# Mutating a nanobody against a SnoaL-like protein

A lone tryptophan, set in a strand beside a proline, marked this site on a SnoaL-like protein from Gammaproteobacteria. The surrounding strands and loops mixed hydrophobic side chains with acidic ones.

Target sequence: MPLNKSTIDRFMALFNENRPDVDALMEECYSSQVLFRDPLVERRGRKALARYLKDAYANVIRCEFDYGEPVRGSRQVTIPWTMTLEHRRLARGAPIHVDGITLLQGDTDSIEYHRDYYDAGQLIYENVPLLGSVIRWIRRQAA

Starting nanobody: QVQLQESGGGLVQAGGSLRLSCAASGNSKSIRNGGWYRQAPGKEREFVAAIISGVTTIYADSVKGRFTISRDNAKNTVYLQMNSLKPEDTAVYYCASAIFKYWGQGTQVTVSS

In silico complex, binder last:
């Protein structure tokens, strides 16, 4: 019943493309009933998640994850990471480094729950100094 | 070559407090990212709390408002202050560091009702 190693490895590989193949992620990794949550949004189902990811990457110049060692339990997996992000609308395109943790739950080869933990302020406030309104605008662009 | 040593576990009555420490030693690495996981008998290991980039704290929903993670960079140590403890917090608590590539051996926390 726990997510197997090959599913976790495939998830990390597909996300660690310079621009992830969102359709491959939906087909190869996620349940049709997936629940996704991060500090900005919550999305249910492959269609909503795919739309969110495609929108999130629309202004990304470059996005890379340096994954740490996954911790696999019987019911959940946690994957620590550092993201290096270059985004057209943040820090004038300069590299931003964000540390975070992904929690996955699912069955064998199908991710049913995906939750990202990171500080949205680390992403936004540290790199664009004036702006609760910028966070709100970015969430609308990503949604 | 980083070694992590947890301390501060023990037996405490419900409603009590404990402070766990995770000291890093070895070649020159300071704990920049640190975290705590726990595992109760017969249950899977679960995320408890993390401190990321030395300042950003993240908590599992089950401990939010009761537990506080912090770091002392000079002592290369991460702390977990656990208040309002409940019997369901009983577990072995594990420290992790360096984007969770290094793990301690665990410290037992037992909360009696």
């Amino acid at each position: 019943m726990p997510l197997n190693k090959s599913t976790i490895d495939r998830f990390m590989a597909l996300f660690n493309e310079n621009r992830p193949d969102v359709d491959a992620l939906m087909e190869e990794c996620y349940s049709s009933q997936v629940l996704f949550r991060d500090p900005l949004v919550e999305r249910r189902g492959r269609k909503a998640l795919a739309r969110y990811l495609k929108d999130a990457y629309a202004n990304v110049i470059r996005c890379e994850f340096d994954y740490g060692e996954p911790v696999r339990g019987s019911r959940q997996v946690t994957i620590p990471w550092t993201m290096t992000l270059e985004h057209r609308r943040l820090a004038r395109g300069a590299p931003i480094h964000v540390d975070g943790i992904t929690l996955l739950q699912g069955d064998t080869d199908s991710i049913e729950y995906h939750r990202d933990y990171y500080d949205a302020g680390q992403l936004i406030y540290e790199n664009v100094p004036l702006l609760g309104s910028v966070i709100r605008w970015i969430r609308r662009q990503a949604a | 070559q980083v070694q992590l040593q947890e301390s501060g576990g023990g037996l405490v009555q419900a409603g009590g407090s404990l402070r766990l420490s995770c000291a890093a030693s070895g070649n020159s690495k300071s704990i920049r990212n640190g975290g705590w996981y726990r595992q109760a008998p017969g249950k899977e290991r679960e995320f408890v709390a993390a401190i990321i980039s030395g300042v950003t704290t993240i908590y599992a929903d089950s401990v939010k408002g009761r537990f506080t993670i912090s770091r002392d960079n000079a002592k290369n140590t991460v702390y977990l202050q656990m208040n309002s403890l409940k019997p369901e917090d009983t577990a072995v608590y594990y420290c992790a560091s360096a984007i969770f590539k290094y793990w301690g051996q665990g410290t037992q926390v037992t909360v009696s009702s």

Every structure here, and every conclusion about binding, came from computation rather than measurement. Numbering runs sequentially along each chain, not by an antibody scheme.

In the starting model, the binder's CDR3 lay against target P80, W81 and I101. CDR1 and CDR2 met target D99, which formed a salt bridge with binder R32, and the framework reached target V71 and T78. Each design was made from the best so far, the incumbent, and compared with it. All mutations were in the binder.

## Design 1: S53→D + I58→S

In CDR2, S53 had grazed target D99, and I58 had rested on target Y117. Predicted binding was reduced, so the starting nanobody remained the incumbent. No reliable pose emerged, but an added carboxylate near an aspartate, or the loss of hydrophobic cover on the tyrosine, could have been responsible.

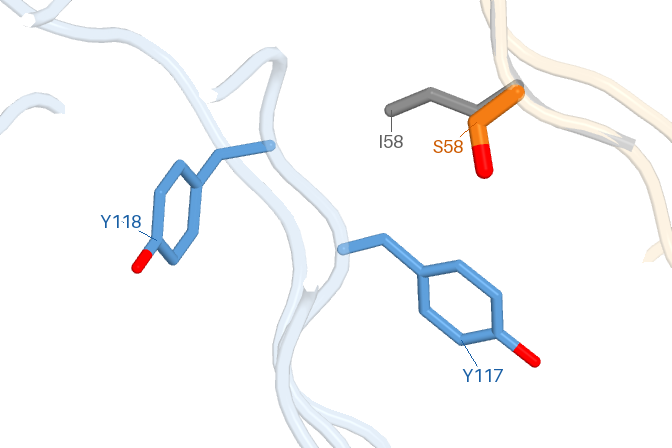
I58→S overlaid on the earlier pose near target Y117 and Y118, with the old side chain gray, the new one orange and target residues blue. The close-ups each come from a single predicted structure, whose polar contacts are dashed; the text goes by what most predictions agree on, which may be fewer bonds.

## Design 2: T56→L + I99→W + F100→L

T56 of CDR2 had brushed target D119. In CDR3, I99 had contacted target P80 and W81, and F100 target P80 and I101. By the model, this variant was less likely to bind, and it was dropped. Its placement was uncertain; tryptophan may have been too bulky, though no mutation was isolated.

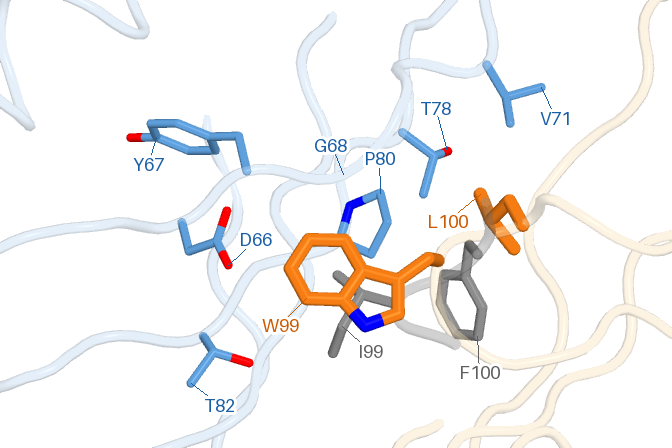
I99→W + F100→L, with target D66, G68, V71 and P80.

## Design 3: N33→K + Y59→F + F100→L

N33 of CDR1 had lain against target D99, Y59 of CDR2 had no lasting contact, and F100 had covered target P80 and I101. The combination reduced predicted binding and was discarded. Lysine near an aspartate might seem attractive, but without a dependable pose there was no evidence that they paired.

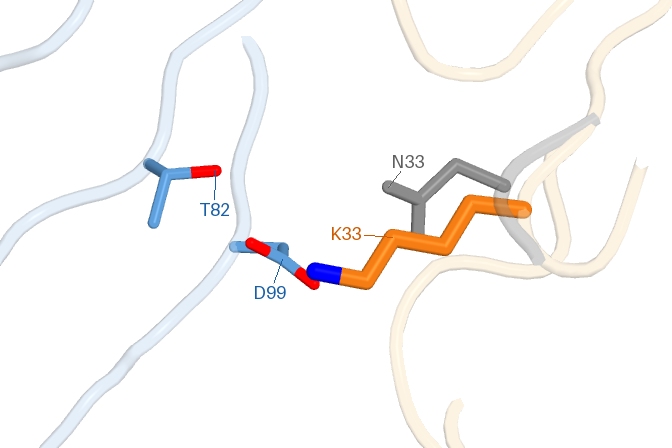
N33→K overlaid on the earlier pose, near target T82 and D99.

## Design 4: I52→S + I58→L + Y59→L

Within CDR2, I52 had leaned on target D99 and I58 on target Y117, while Y59 made no regular contact. The model judged this design less likely to bind than the incumbent, which stayed. It could not be placed with confidence. Serine plausibly removed useful nonpolar bulk at position 52.

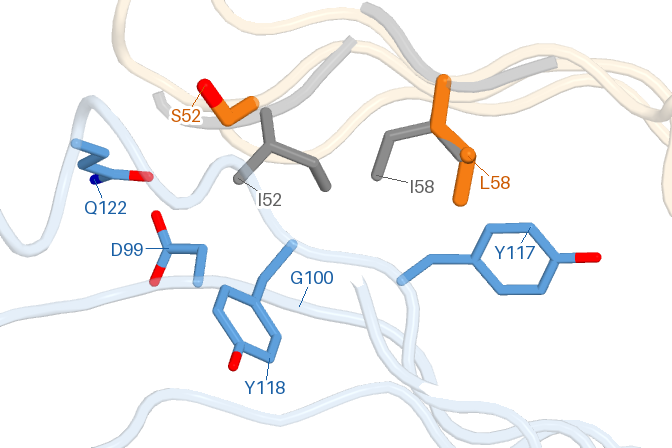
I58→L + I52→S overlaid on the earlier pose, with target D99, G100 and Y117.

## Design 5: I52→Q + T56→G + K101→Q

I52 had touched target D99, T56 had skimmed target D119, and K101 of CDR3 had sat against target G68. Predicted binding fell, and none of these was kept. With no trustworthy pose, the effects of a polar residue at 52, a more flexible loop and a lost charge could not be separated.

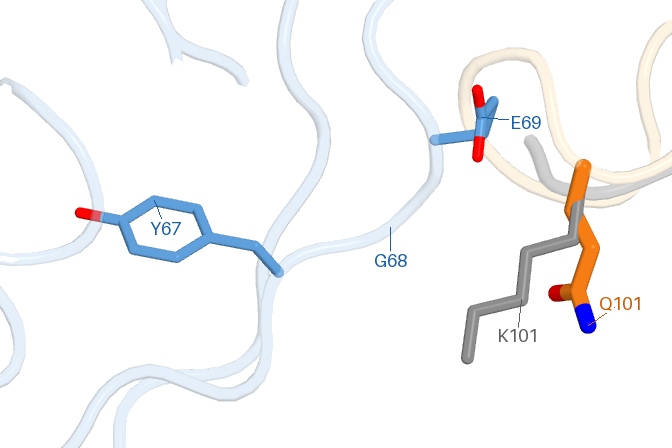
K101→Q overlaid on the earlier pose, beside target Y67, G68 and E69.

## Design 6: A50→V + S53→Q

These small CDR2 residues had made only glancing contacts, A50 with target I101 and S53 with target D99. The pair was less likely to bind, by the model, and the start remained the incumbent. Both side chains grew, so crowding was conceivable, but no convincing pose was available to check.

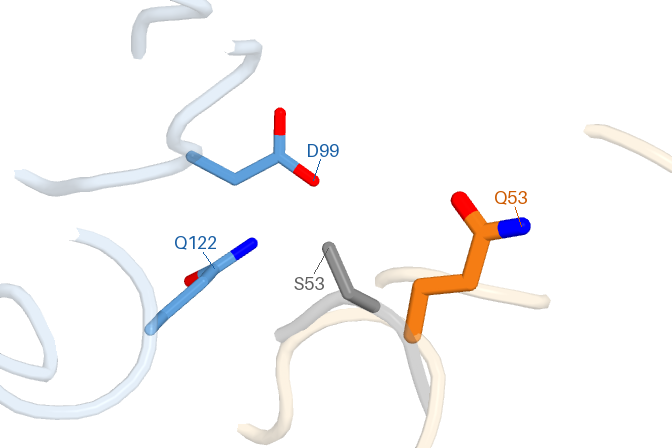
S53→Q overlaid on the earlier pose, near target D99 and Q122.

## Design 7: V55→R

V55 in CDR2 had made no sustained contact with the target. Predicted binding was greatly improved, and this design became the incumbent. R55 lay against target D119 and formed a salt bridge with it. Since this was the only mutation, the gain belonged to it, most likely because the long, positive side chain reached a carboxylate that valine could neither reach nor complement.

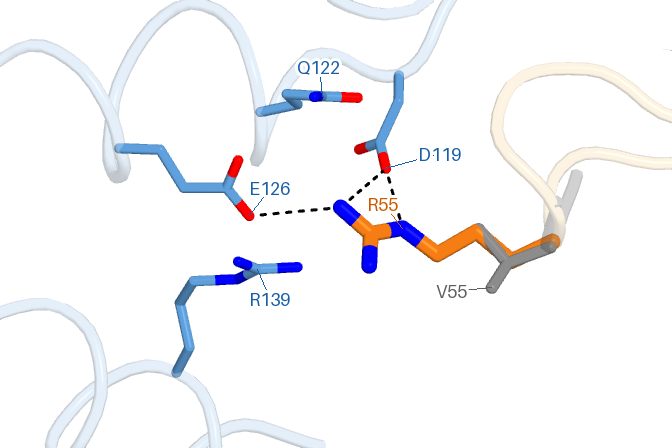
V55→R, with the old binder overlaid on the new pose, near target D119, Q122, E126 and R139.

## Design 8: I58→V + I99→L + F100→N

In the new incumbent, I58 had contacted target I101 and Y117, I99 target P80 and W81, and F100 target P80 and I101. The model found the variant more likely to bind, and all three mutations were carried forward.

V58 kept target Y117. L99 spread across target D66, G68, P80 and W81 and made a backbone-to-backbone hydrogen bond with target E69. N100 touched target E69 and P80 and hydrogen-bonded to the E69 backbone, while I52 gained target G100. In exchange, Y37 lost its hydrogen bond to target T78, and K101 lost both target G68 and a salt bridge to target D66. A closer fit between CDR3 and the target loop probably outweighed these losses, though no mutation could be credited alone.

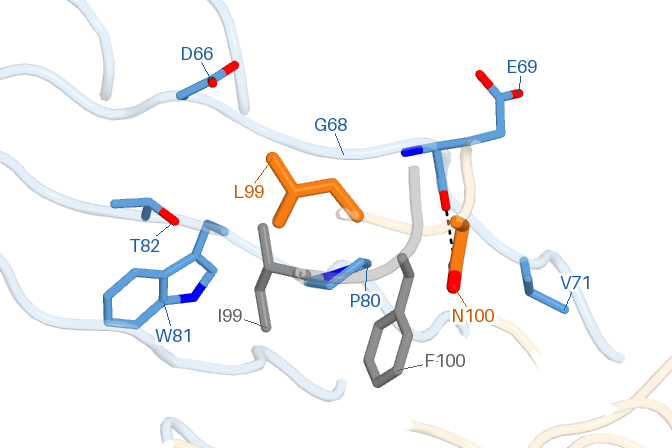
I99→L + F100→N, with target D66, G68, E69, P80 and W81.

## Design 9: I52→A + S53→M

I52 had by now covered target D99, G100, I101 and Y117, while S53 only grazed target D99. Predicted binding was sharply reduced, and design 8 stood. A52 retained only target D99, and M53 found no stable partner. T56 settled against target D119, but the R55 salt bridge to it disappeared, as did a hydrogen bond from N33 to target D99. Isoleucine may have been supporting the neighboring polar contacts.

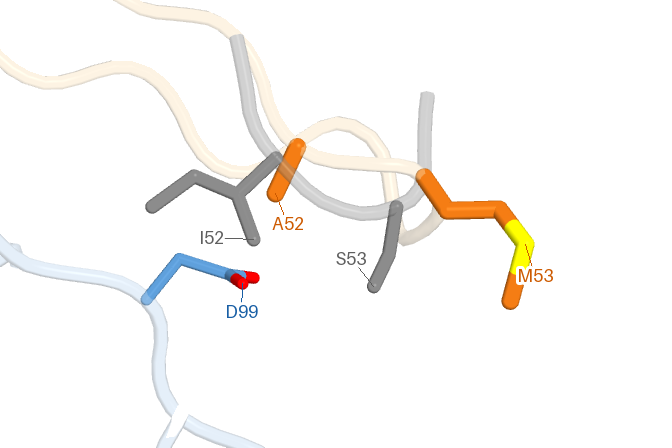
I52→A + S53→M, with the old binder overlaid on the new pose, beside target D99.

## Design 10: N33→L + L99→I

N33 had been hydrogen-bonded to target D99. L99 had contacted target D66, G68, P80 and W81, with a backbone bond to target E69. Predicted binding was essentially unchanged, so design 8 stayed. L33 moved onto target P80 and I101, and I99 kept leucine's packing without the backbone bond. New hydrophobic contact may have offset the lost hydrogen bonds, or those bonds may have mattered little.

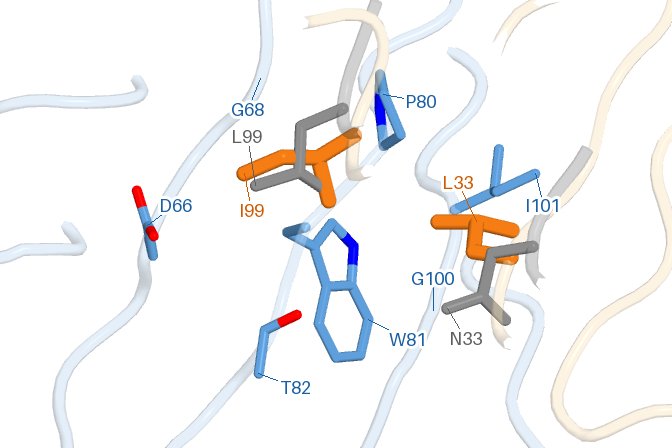
L99→I + N33→L, with target D66, G68, P80, W81 and I101.

## Design 11: R55→S + N100→M

R55 had supplied the salt bridge to target D119, and N100 had touched target P80 and bonded to the target E69 backbone. This variant was far less likely to bind, by the model, and was set aside. S55 offered target D119 only a hydrogen bond. M100 lay against target V71 and P80, while L99 lost target G68 and its bond to target E69. Losing the charge pair probably hurt, given design 7, but the CDR3 changes may have contributed too.

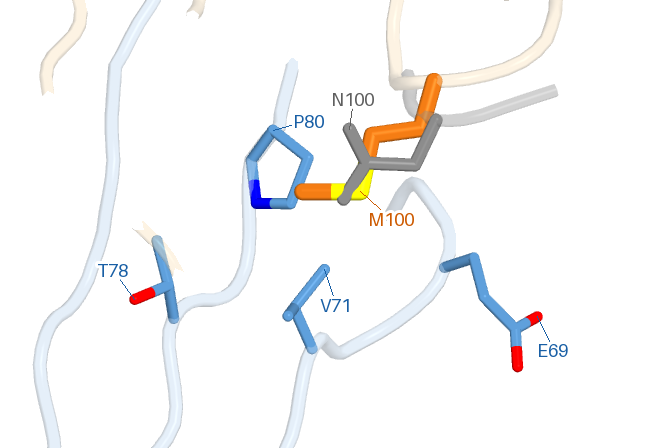
N100→M, with target E69, V71, T78 and P80.

## Design 12: R55→L + V58→R + L99→V

R55 had paired with target D119, V58 had rested on target Y117, and L99 had spanned the patch around target P80 and W81. Predicted binding dropped steeply, leaving design 8 in place. The nanobody adopted a different pose: R58 formed a salt bridge with target E17 and bonded to the target N16 backbone, V99 met target R10, A13 and L14, and L55 had no persistent contact. Altering several anchors together apparently cost the original fit.

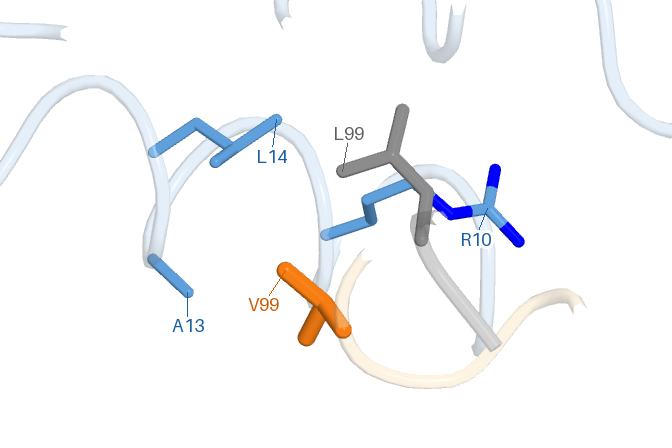
L99→V, with the old binder overlaid on the new pose, near target R10, A13 and L14.

## Design 13: N33→L + I52→V + T56→S

N33 had bonded to target D99, I52 had covered target D99 through I101 plus Y117, and T56 had brushed target D119. The model rated this about as likely to bind as the incumbent, which was retained. V52 held everything except target Y117, S56 still skimmed target D119, and L33 had no steady partner. Valine seemed to preserve enough of isoleucine's branched shape, and the N33 hydrogen bond looked dispensable.

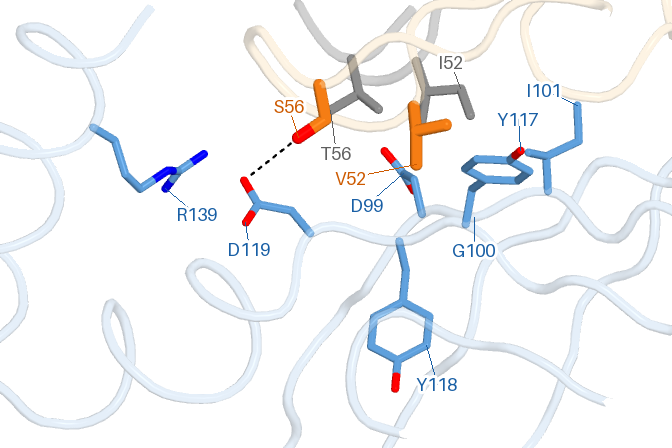
I52→V + T56→S, with target D99, G100, I101, Y117 and D119.

## Design 14: I31→L + T56→I

I31 of CDR1 had no regular target contact, and T56 had only a marginal one with target D119. Predicted binding improved, making this the incumbent. L31 remained out of steady contact, while I56 pressed against target D119. Nonpolar bulk beside the R55 salt bridge may have shielded it from water, although an indirect effect of L31 could not be excluded.

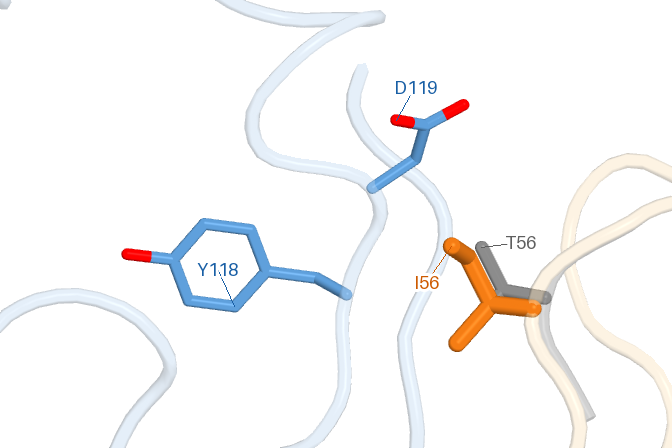
T56→I, beside target Y118 and D119.

## Design 15: I52→N

In this incumbent, I52 had lain across target D99, G100 and I101. The single mutation made binding much less likely, by the model, and was rejected. N52 hardly reached target D99. S53 gained a hydrogen bond to that aspartate, but N33 lost its own, and the R55 salt bridge to target D119 broke. Asparagine is similar in size to the tolerated valine, so position 52 appeared to need hydrophobic, branched character.

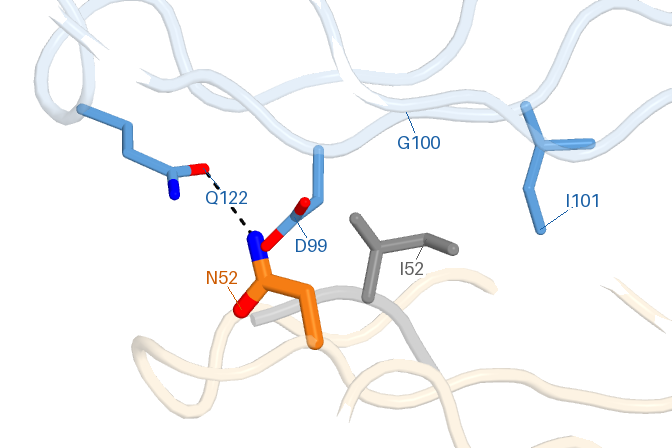
I52→N, with target D99, G100, I101 and Q122.

## Design 16: N33→I + G34→V + A98→G

N33 had touched and hydrogen-bonded to target D99; neither G34 in CDR1 nor A98 in CDR3 had a lasting contact. Predicted binding was improved, and all three were kept. I33 lay against target P80, D99 and I101, R32 added packing against target D99, and I52 regained target Y117. V34 and G98 made no steady contact. Isoleucine plausibly suited the nonpolar patch, but leucine had brought no net gain in designs 10 and 13, so loop reshaping by the other mutations may have mattered.

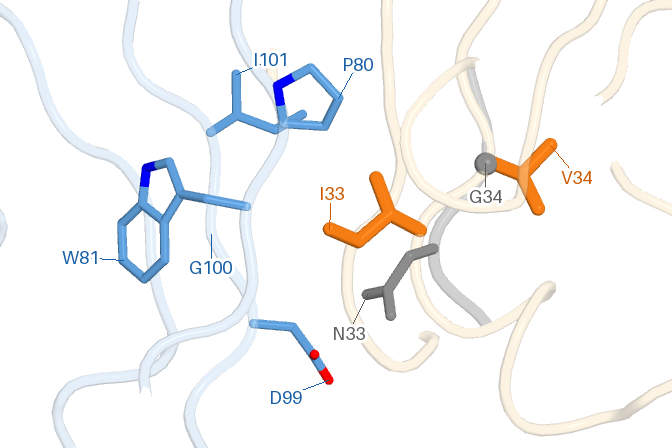
N33→I + G34→V, with target P80, W81, D99 and I101.

## The resulting nanobody

Design 16 was the best overall, with a confidently modelled interface and far better predicted binding than the start. It combined the mutations of designs 7, 8, 14 and 16.

Final sequence: QVQLQESGGGLVQAGGSLRLSCAASGNSKSLRIVGWYRQAPGKEREFVAAIISGRITVYADSVKGRFTISRDNAKNTVYLQMNSLKPEDTAVYYCASGLNKYWGQGTQVTVSS

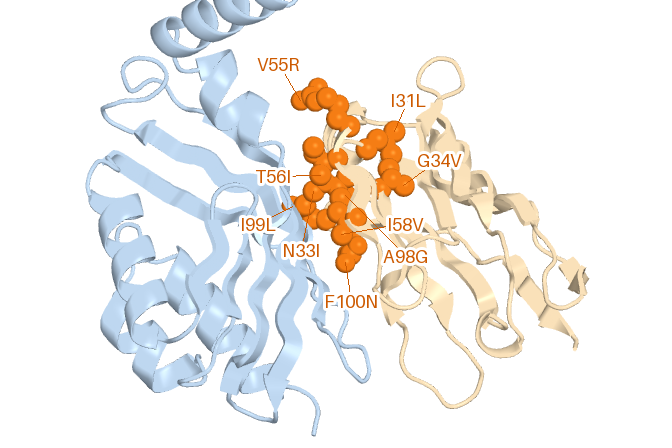
The whole final complex, with the target pale blue, the binder pale orange and side chains that differ from the start as orange spheres.

## What this target wants from a binder

The predictions most clearly favored arginine at binder position 55, paired with target D119, and a branched hydrophobe at 52, lying over target D99, G100 and I101. Binder R32 supplied another salt bridge, to target D99, but was never varied.

With less certainty, because they arrived in combinations, the predictions favored isoleucine at binder positions 33 and 56, valine at 58 against target Y117, leucine or isoleucine at 99 against target P80 and W81, and asparagine at 100 facing the target E69 backbone. The unmutated framework completed the interface: Y37, R45 and W103 met target V71, F47 met target T78 and L103, and E46 hydrogen-bonded to target S74.

The models argued against a tiny or polar residue at binder position 52 and against giving up the charge at 55. Combinations with larger side chains at 53, or a polar or charged one at 58, also had reduced predicted binding.